The site on this putative transcriptional regulator from Roseobacteraceae poses a problem of mixed chemistry. Its helices present a broad spread of aromatic and aliphatic side chains, interspersed with arginines and acidic residues. A binder has to cover the greasy surface while leaving those charges either in water or beside a suitable partner.

The target sequence is: MSGDTTTDLRSDFIERMGLIAQGEGMPRSAGRMLALLIWDGEPIAFADLAATLQISRGNVSTSARLLEERGLVRRVSRPAERQDFFQIAPNAFLSMLNGTRVRIENAMGEIEKVLETLPAREQGPRTRLTEYAEFYRAIADGLQTAVDRLQSPGR

The starting design, a 73-residue minibinder with two helices, is: SDDEDFFEDFLNFLQSVRSYMSEFFARFVKSLDDEEVKERLRRIPKDADSDLFDVSFFLRALASLLRSLRRSS

Here is the predicted structure of the unmutated complex.
Amino acid sequence: MSGDTTTDLRSDFIERMGLIAQGEGMPRSAGRMLALLIWDGEPIAFADLAATLQISRGNVSTSARLLEERGLVRRVSRPAERQDFFQIAPNAFLSMLNGTRVRIENAMGEIEKVLETLPAREQGPRTRLTEYAEFYRAIADGLQTAVDRLQSPGR
Amino acid sequence: SDDEDFFEDFLNFLQSVRSYMSEFFARFVKSLDDEEVKERLRRIPKDADSDLFDVSFFLRALASLLRSLRRSS
């Protein structure tokens, strides 16, 4: 009677991710592609991405490039085959969170350099920059907590 | 779960801070005198906003996946 329940959940996940991407200003097709690659886990050929997601080859190309640039997806080469395959990057989530934390910490360092060069008379700018750095610190702390939770299986 | 609560709270925090930080920083940089300092600082909010967008998108994807798996039980 009813179809495969797992297939229904997969389709729902793909469509919800497309809407999330669209709401964040990213192409809907890129969100749908990411969701498919997360769910399936295995490398998927370019043509199969187009067929499964029912999108143009141009949209596959653009979406894959966007996701590769963000480190979320990688191209998988198979020497015996010339097809392009794509897969969710190993540890993509942890690598992205850690990479972002480092970049936020670097931004904090740049703010601290500016604070060191401000004349003592610039109390207003000093106070405001200090408050701004505290936001970055809170972000970096939250990113570290997210990493810790993803590395704590089952808890 | 505790993990779902943390991710939801962190997402809400990031969304609130992204808007505030961008607007606040732009006004602050405009008030500075040193053009070399201004230029160095102008890149920080733009780079941070791009990074925080990626994190927000990823955390929403994770939350959506966890929600889907709960429905399958």
């Amino acid at each position: 009677m009813s179809g495969d329940t797992t297939t229904d959940l997969r389709s729902d996940f793909i469509e919800r991710m497309g809407l999330i991407a669209q709401g964040e200003g990213m192409p809907r097709s890129a969100g749908r592609m990411l969701a498919l690659l997360i769910w399936d886990g295995e490398p998927i050929a370019f043509a199969d991405l187009a067929a499964t997601l029912q999108i143009s080859r141009g949209n596959v190309s653009t979406s894959a490039r966007l996701l590769e640039e963000r480190g979320l997806v990688r191209r998988v080469s198979r020497p015996a085959e010339r097809q392009d395959f794509f897969q969710i990057a190993p540890n993509a989530f942890l690598s992205m969170l850690n990479g972002t934390r480092v970049r936020i910490e670097n931004a904090m360092g740049e703010i601290e350099k500016v604070l060191e060069t401000l004349p003592a008379r610039e109390q207003g700018p000093r106070t405001r920059l200090t408050e701004y750095a505290e936001f970055y610190r809170a972000i970096a702390d939250g990113l570290q907590t997210a990493v810790d939770r993803l590395q704590s299986p089952g808890r | 779960s505790d993990d779902e609560d943390f991710f939801e709270d962190f997402l809400n925090f990031l969304q609130s801070v992204r808007s505030y930080m961008s607007e606040f920083f732009a006004r602050f940089v405009k008030s500075l005198d040193d053009e070399e300092v201004k230029e160095r600082l102008r890149r920080i909010p733009k780079d941070a906003d791009s990074d925080l967008f990626d994190v927000s998108f990823f955390l929403r994807a994770l939350a959506s996946l966890l929600r889907s798996l709960r429905r399958s039980s």

All structures and binding outcomes here are computational estimates, and none has been measured. Each design makes one edit to the incumbent, the best binder so far, and is compared with it.

What is the net effect on binding of F7I, in the binder's first helix? A net loss is predicted. The phenylalanine lies against the target's A146 and L150, whereas the isoleucine design cannot be placed on the target reliably, so its contacts are unknown. A shorter, branched side chain may fail to span that patch. F7 stays.

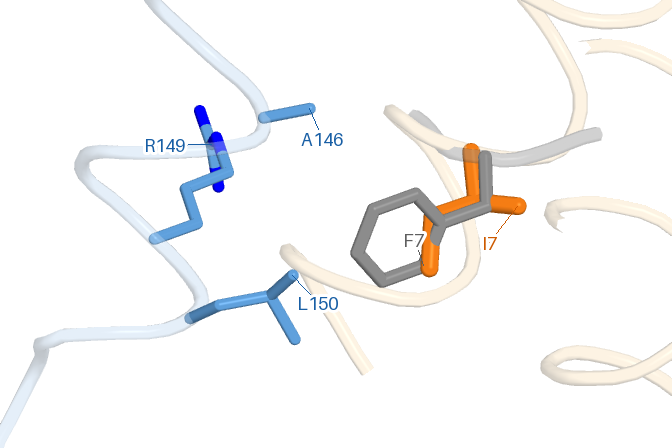
The F7I edit near target A146, R149 and L150, with the old side chain gray, the new one orange and target residues blue. Throughout, dashed lines are the polar contacts of just the one model drawn; the description keeps to bonds found in a majority of the models.

If the incumbent acquires L14T, also in the first helix, which way does binding move? Downward, the prediction says. Leucine touches the target's I139, and the threonine design yields no trustworthy arrangement of the complex. Threonine is smaller, more polar and less suited to a helix, any of which could contribute. The edit is dropped.

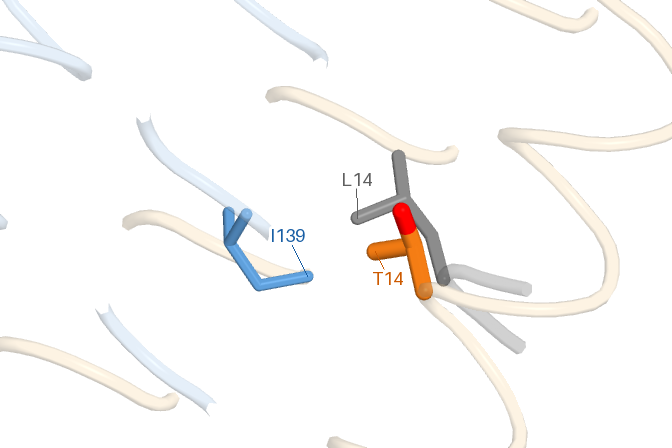
The L14T edit beside target I139.

Is F6Y, near the start of the first helix, worth making? Not for binding, where no change is expected. Both rings rest against the target's T145, A146 and R149, and the new hydroxyl adds a hydrogen bond to the backbone of target G142. That bond may only repay the cost of taking the hydroxyl out of water. The starting design remains the incumbent.

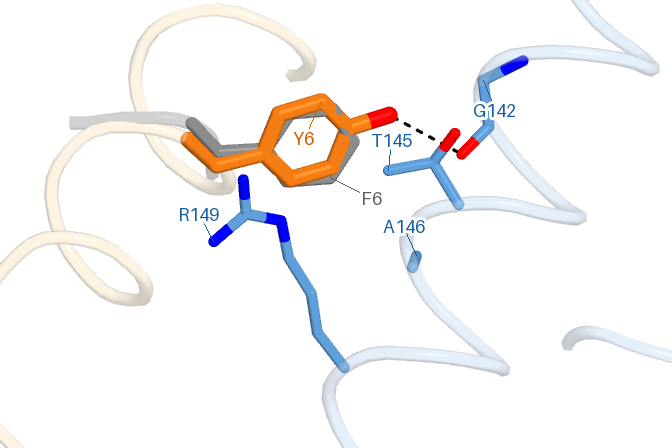
The F6Y edit with target G142, T145, A146 and R149.

Does the F28A design bind more tightly or more loosely than the incumbent? More tightly, as modelled. Late in the first helix, phenylalanine meets the target's P125, R128 and L129, while alanine keeps only L129. Elsewhere, binder F24 gains target E131, binder I44 gains target I111, and binder D2 forms a backbone hydrogen bond with target R149. Removing the ring perhaps lets the helices settle more comfortably. F28A is carried forward.

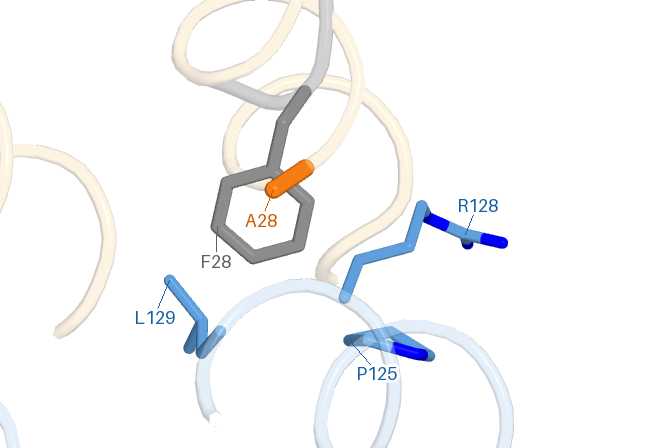
The F28A edit with target P125, R128 and L129.

Does S64Q, in the second helix, make the binder weaker? It is predicted to be equivalent. Like serine, glutamine touches the target's F13 and hydrogen-bonds to its R16, and it also reaches target M17. However, binder S68 loses its own hydrogen bond to that arginine, so the gains and losses may cancel. Serine is retained.

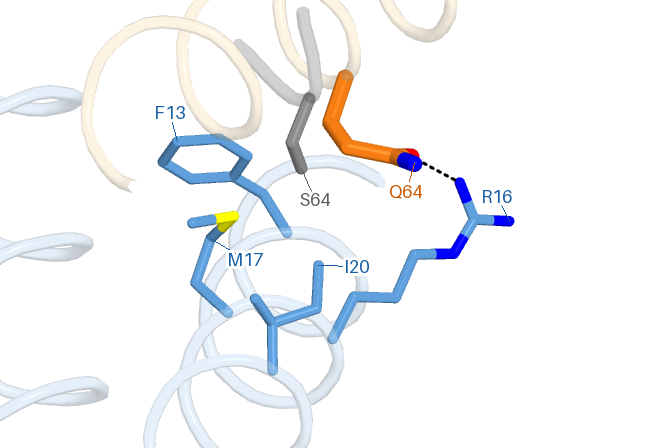
The S64Q edit among target F13, R16, M17 and I20.

What is the net effect of F25H, in the first helix? A large gain in predicted binding. Phenylalanine simply leans on the target's Y132, while histidine keeps that contact and adds a hydrogen bond to it. A compact ring with polar nitrogens plausibly suits tyrosine, which offers both an aromatic face and a hydroxyl. Other contacts shift too, with binder A28 also meeting target Y132, so the bond may not be the whole explanation. This design becomes the incumbent.

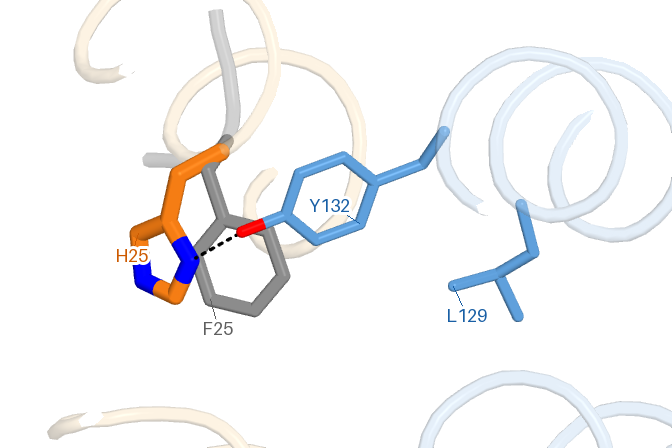
The F25H edit beside target L129 and Y132.

Suppose the same position now takes H25W: where does binding go? The computed direction is downward. Tryptophan still touches target Y132 and extends to target I111, but the hydrogen bond disappears. Since histidine outperforms both phenylalanine and tryptophan, the polar pairing seems to matter more here than ring area. H25 is kept.

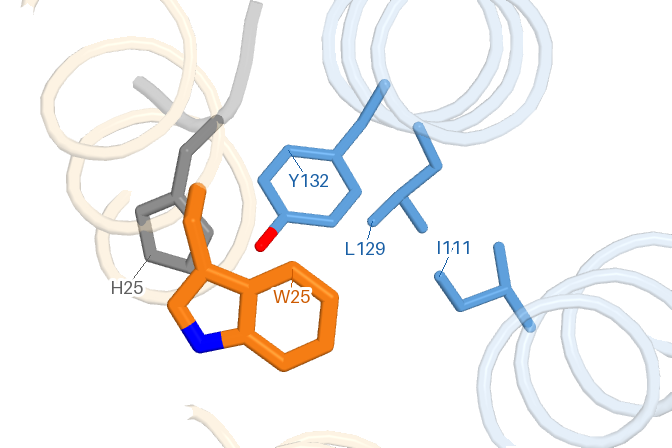
The H25W edit with target I111, L129 and Y132.

Is L41I, in the second helix, worthwhile? Probably not, as binding is predicted to fall sharply. Leucine contacts the target's E110, I111 and V114, and isoleucine loses E110. Farther along, binder F53 loses target M26 and binder D54 loses target M96. The two side chains are isomers, which points to shape: branching next to the backbone may alter how the whole helix sits. Leucine stays.

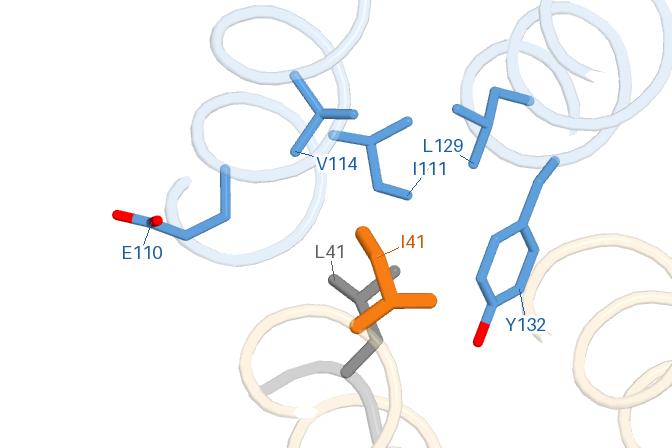
The L41I edit with target E110, I111, V114, L129 and Y132.

With F24L in the first helix, is binding tighter or looser? Looser, according to the prediction. Phenylalanine touches both Y132 and F135 of the target, while leucine keeps F135 and trades Y132 for E131. Binder H25 also loses its hydrogen bond to target Y132, which suggests that the ring helps hold its neighbor in position. The incumbent is unchanged.

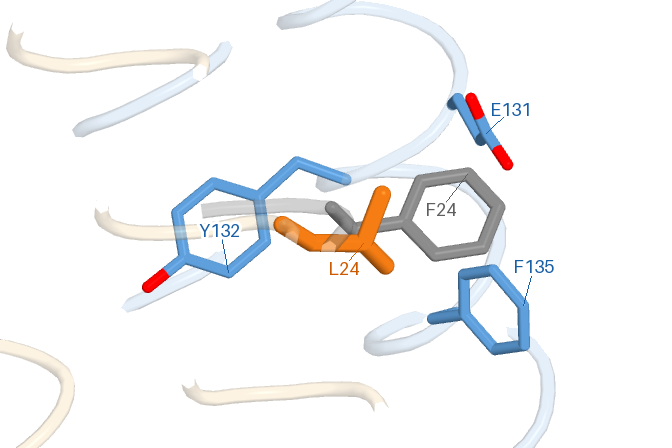
The F24L edit beside target E131, Y132 and F135.

Would Y20R, a turn earlier in that helix, weaken the binder? No, the modelled binding is about the same. Tyrosine only grazes the target's F135, and arginine lies against it more fully. The position appears peripheral enough to accept either an aromatic ring or a long, charged side chain. The edit is not adopted.

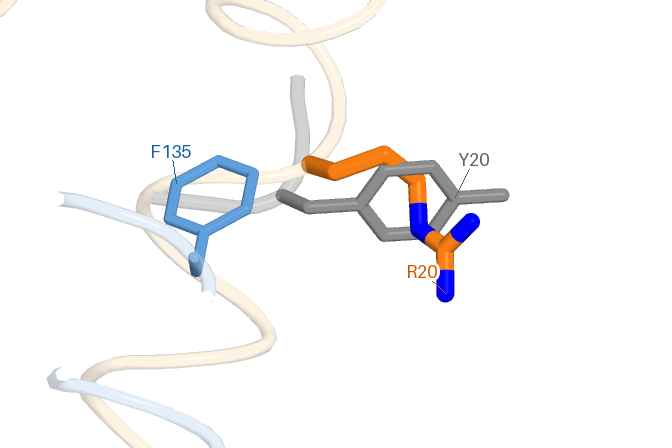
The Y20R edit next to target F135.

What net effect does F58A have, in the second helix? A net gain in binding is predicted. Phenylalanine reaches the target's L34, L72, I88 and F93, whereas alanine touches F93 and M96. The ring may be crowded in this hydrophobic recess, and a methyl group may allow an easier fit. Some way off, binder R27 also gains contact with target R128. F58A joins the incumbent.

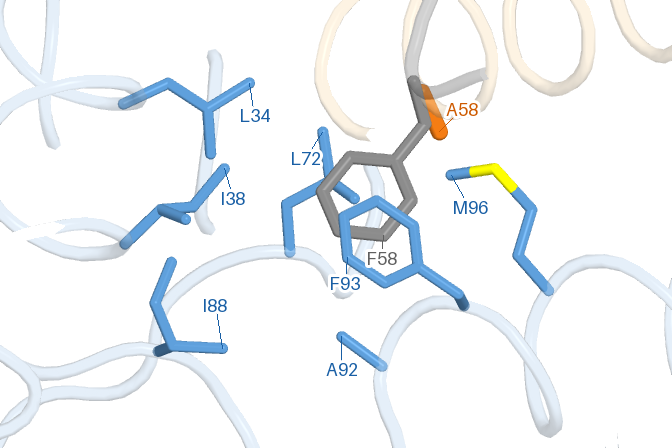
The F58A edit among target L34, L72, I88, F93 and M96.

If the incumbent takes on L69Y, near the end of the second helix, which way does binding move? It is expected to drop. Leucine only brushes the target's W39, and tyrosine finds no consistent partner on the target. Binder R71 also loses contact with target L9, so the end of the helix may be disturbed, though the evidence is thin. L69 remains.

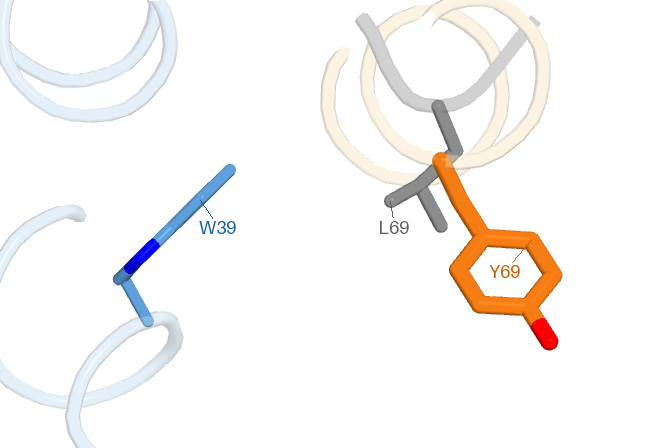
The L69Y edit near target W39.

Back in the first helix, is F24G worth making? Probably not, since a steep fall in binding is predicted. Glycine makes a backbone hydrogen bond with target Y132 but has no ring to lay against Y132 and F135, and the hydrogen bond from binder H25 is lost again. Its flexibility may also loosen the helix. Phenylalanine is kept, with leucine apparently a partial substitute and glycine a much poorer one.

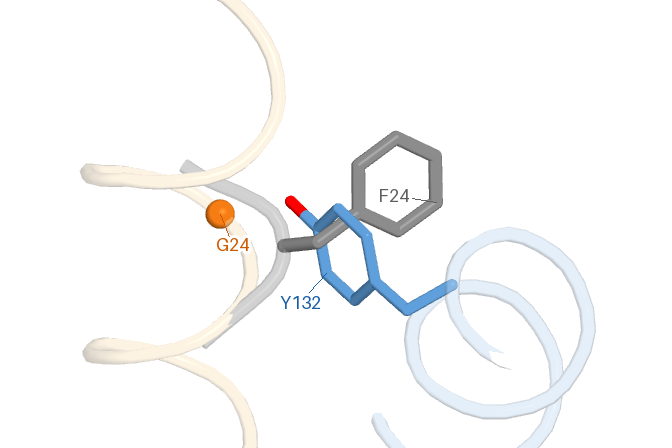
The F24G edit beside target Y132, with the old binder laid onto the new pose.

Does L69Q, late in the second helix, give tighter or looser binding? Much looser, as computed. Glutamine gives up leucine's faint contact with target W39, and the distant binder R27 loses both its contact with target R128 and its salt bridge to target E131. The local contacts do not explain so large an effect. Leucine, preferred over both replacements, may support the binder's own fold, and it stays.

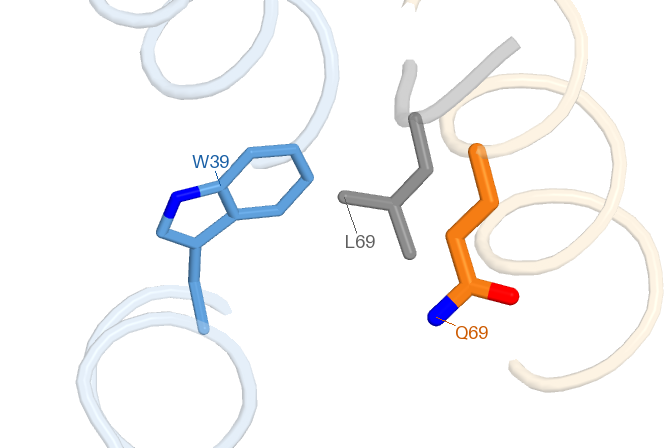
The L69Q edit near target W39.

Is the binder weaker with L52S in its second helix? Yes, it is predicted to be far weaker. Leucine sits against the target's I139, while serine makes no lasting contact with the target. Binder V17 loses its hold on I139 as well. A small polar group probably leaves this greasy patch poorly covered, so the incumbent keeps L52.

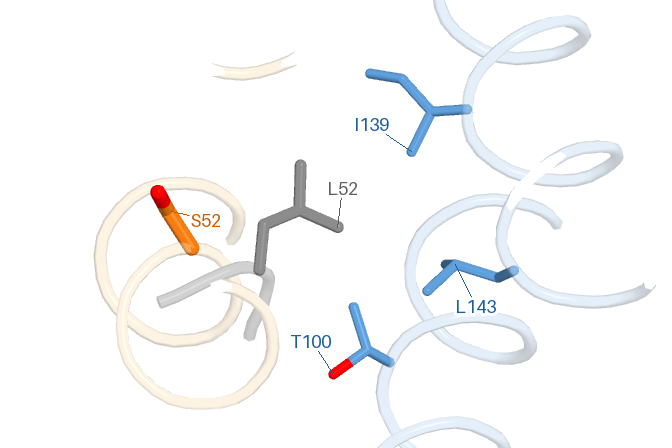
The L52S edit with target T100, I139 and L143.

What is the net effect of S64E, farther along the second helix? The prediction is a net gain. Serine touches the target's F13 and hydrogen-bonds to its R16. Glutamate forms a salt bridge with that arginine and lays its carbon chain along target F13, M17 and I20. Glutamine, similar in size but neutral, brings no gain in an earlier incumbent, so charge is the likely difference. S64E is carried forward.

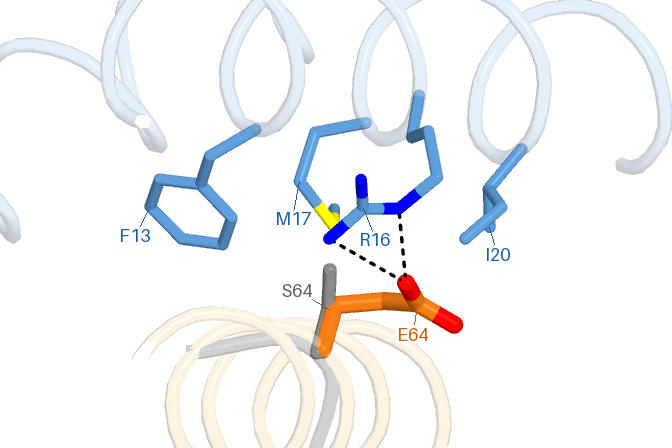
The S64E edit among target F13, R16, M17 and I20.

Should the second helix acquire A58V, which way would binding go? Downward, by the computed estimate. Valine touches the same target residues as alanine does in this incumbent, L72, F93 and M96, and contacts are even added elsewhere, so these alone do not account for the loss. With alanine ahead of both phenylalanine and valine, tight space or alanine's liking for helices is a reasonable inference. A58 stays.

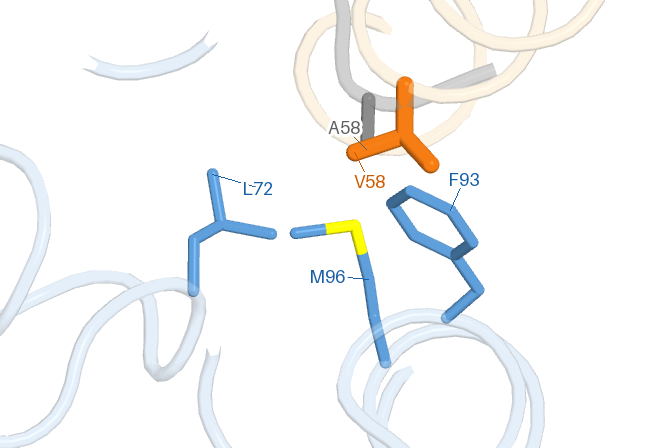
The A58V edit with target L72, F93 and M96.

Is A61I, one turn along, a worthwhile edit? Probably not, for binding is predicted to decline. Alanine touches the target's M17, and isoleucine reaches L34 and I38 as well. The chemistry matches, but the added bulk may prop the helix away from its preferred seat. Touching more residues need not mean fitting better, and alanine is retained.

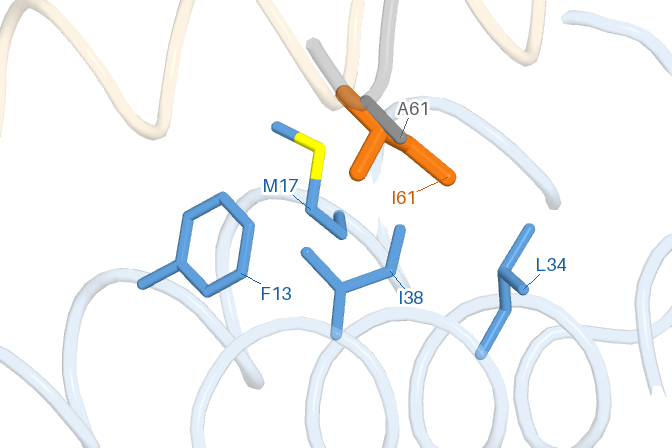
The A61I edit among target F13, M17, L34 and I38.

Does S31Y, at the end of the first helix, tighten or loosen binding? Neither, as the design is predicted to bind about as well. Serine touches the target's P125 and hydrogen-bonds to its R128, while tyrosine merely skims both. That bond probably contributes little at the edge of the interface, where water can replace it. The incumbent stands.

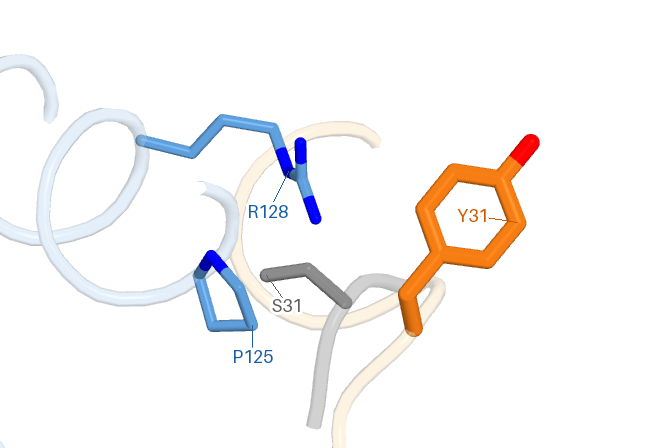
The S31Y edit beside target P125 and R128.

The best design overall carries F25H, F28A, F58A and S64E. It is predicted to bind far better than the starting design, and its interface is modelled with confidence.

Its sequence is: SDDEDFFEDFLNFLQSVRSYMSEFHARAVKSLDDEEVKERLRRIPKDADSDLFDVSFALRALAELLRSLRRSS

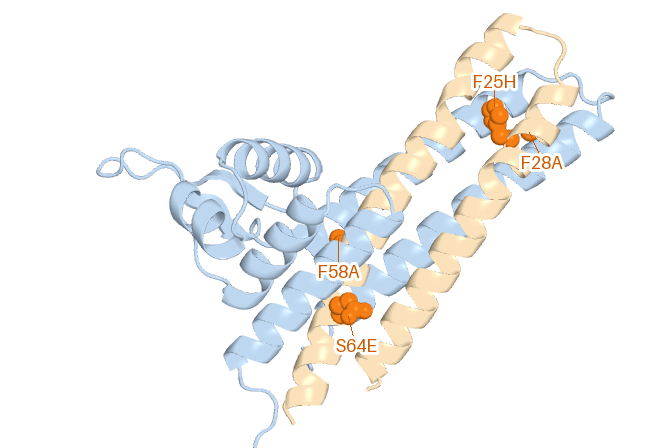
The whole final complex, with the target pale blue, the binder pale orange and the side chains that differ from the start as orange spheres.

Against this target, the predictions favor two helices with well-fitted hydrophobic faces and a few precisely placed polar groups. On the binder's first helix, they favor phenylalanine at position 7 near target L150, leucine at 14, phenylalanine at 24 against target Y132 and F135, and histidine at 25 to hydrogen-bond with that tyrosine. On the second, they favor leucine at 41 against target E110, I111 and V114, leucine at 52 against target I139, and glutamate at 64 opposite target R16. Leucine is also preferred at 69, despite its slight contact.

Binder F10, F57 and L65 add hydrophobic cover in the modelled complex, and binder D3, R40, D51, D54 and R60 pair with opposite charges on the target, though no edit tests these positions. Binder positions 6, 20 and 31 tolerate the replacements tried.

The predictions favor alanine at binder positions 28, 58 and 61, where larger side chains touch as much of the target or more yet fare worse. They also argue against swapping the key hydrophobic residues for polar ones or glycine, against branching next to the backbone wherever it is tried, and against trading the hydrogen bond to target Y132 for a bigger ring.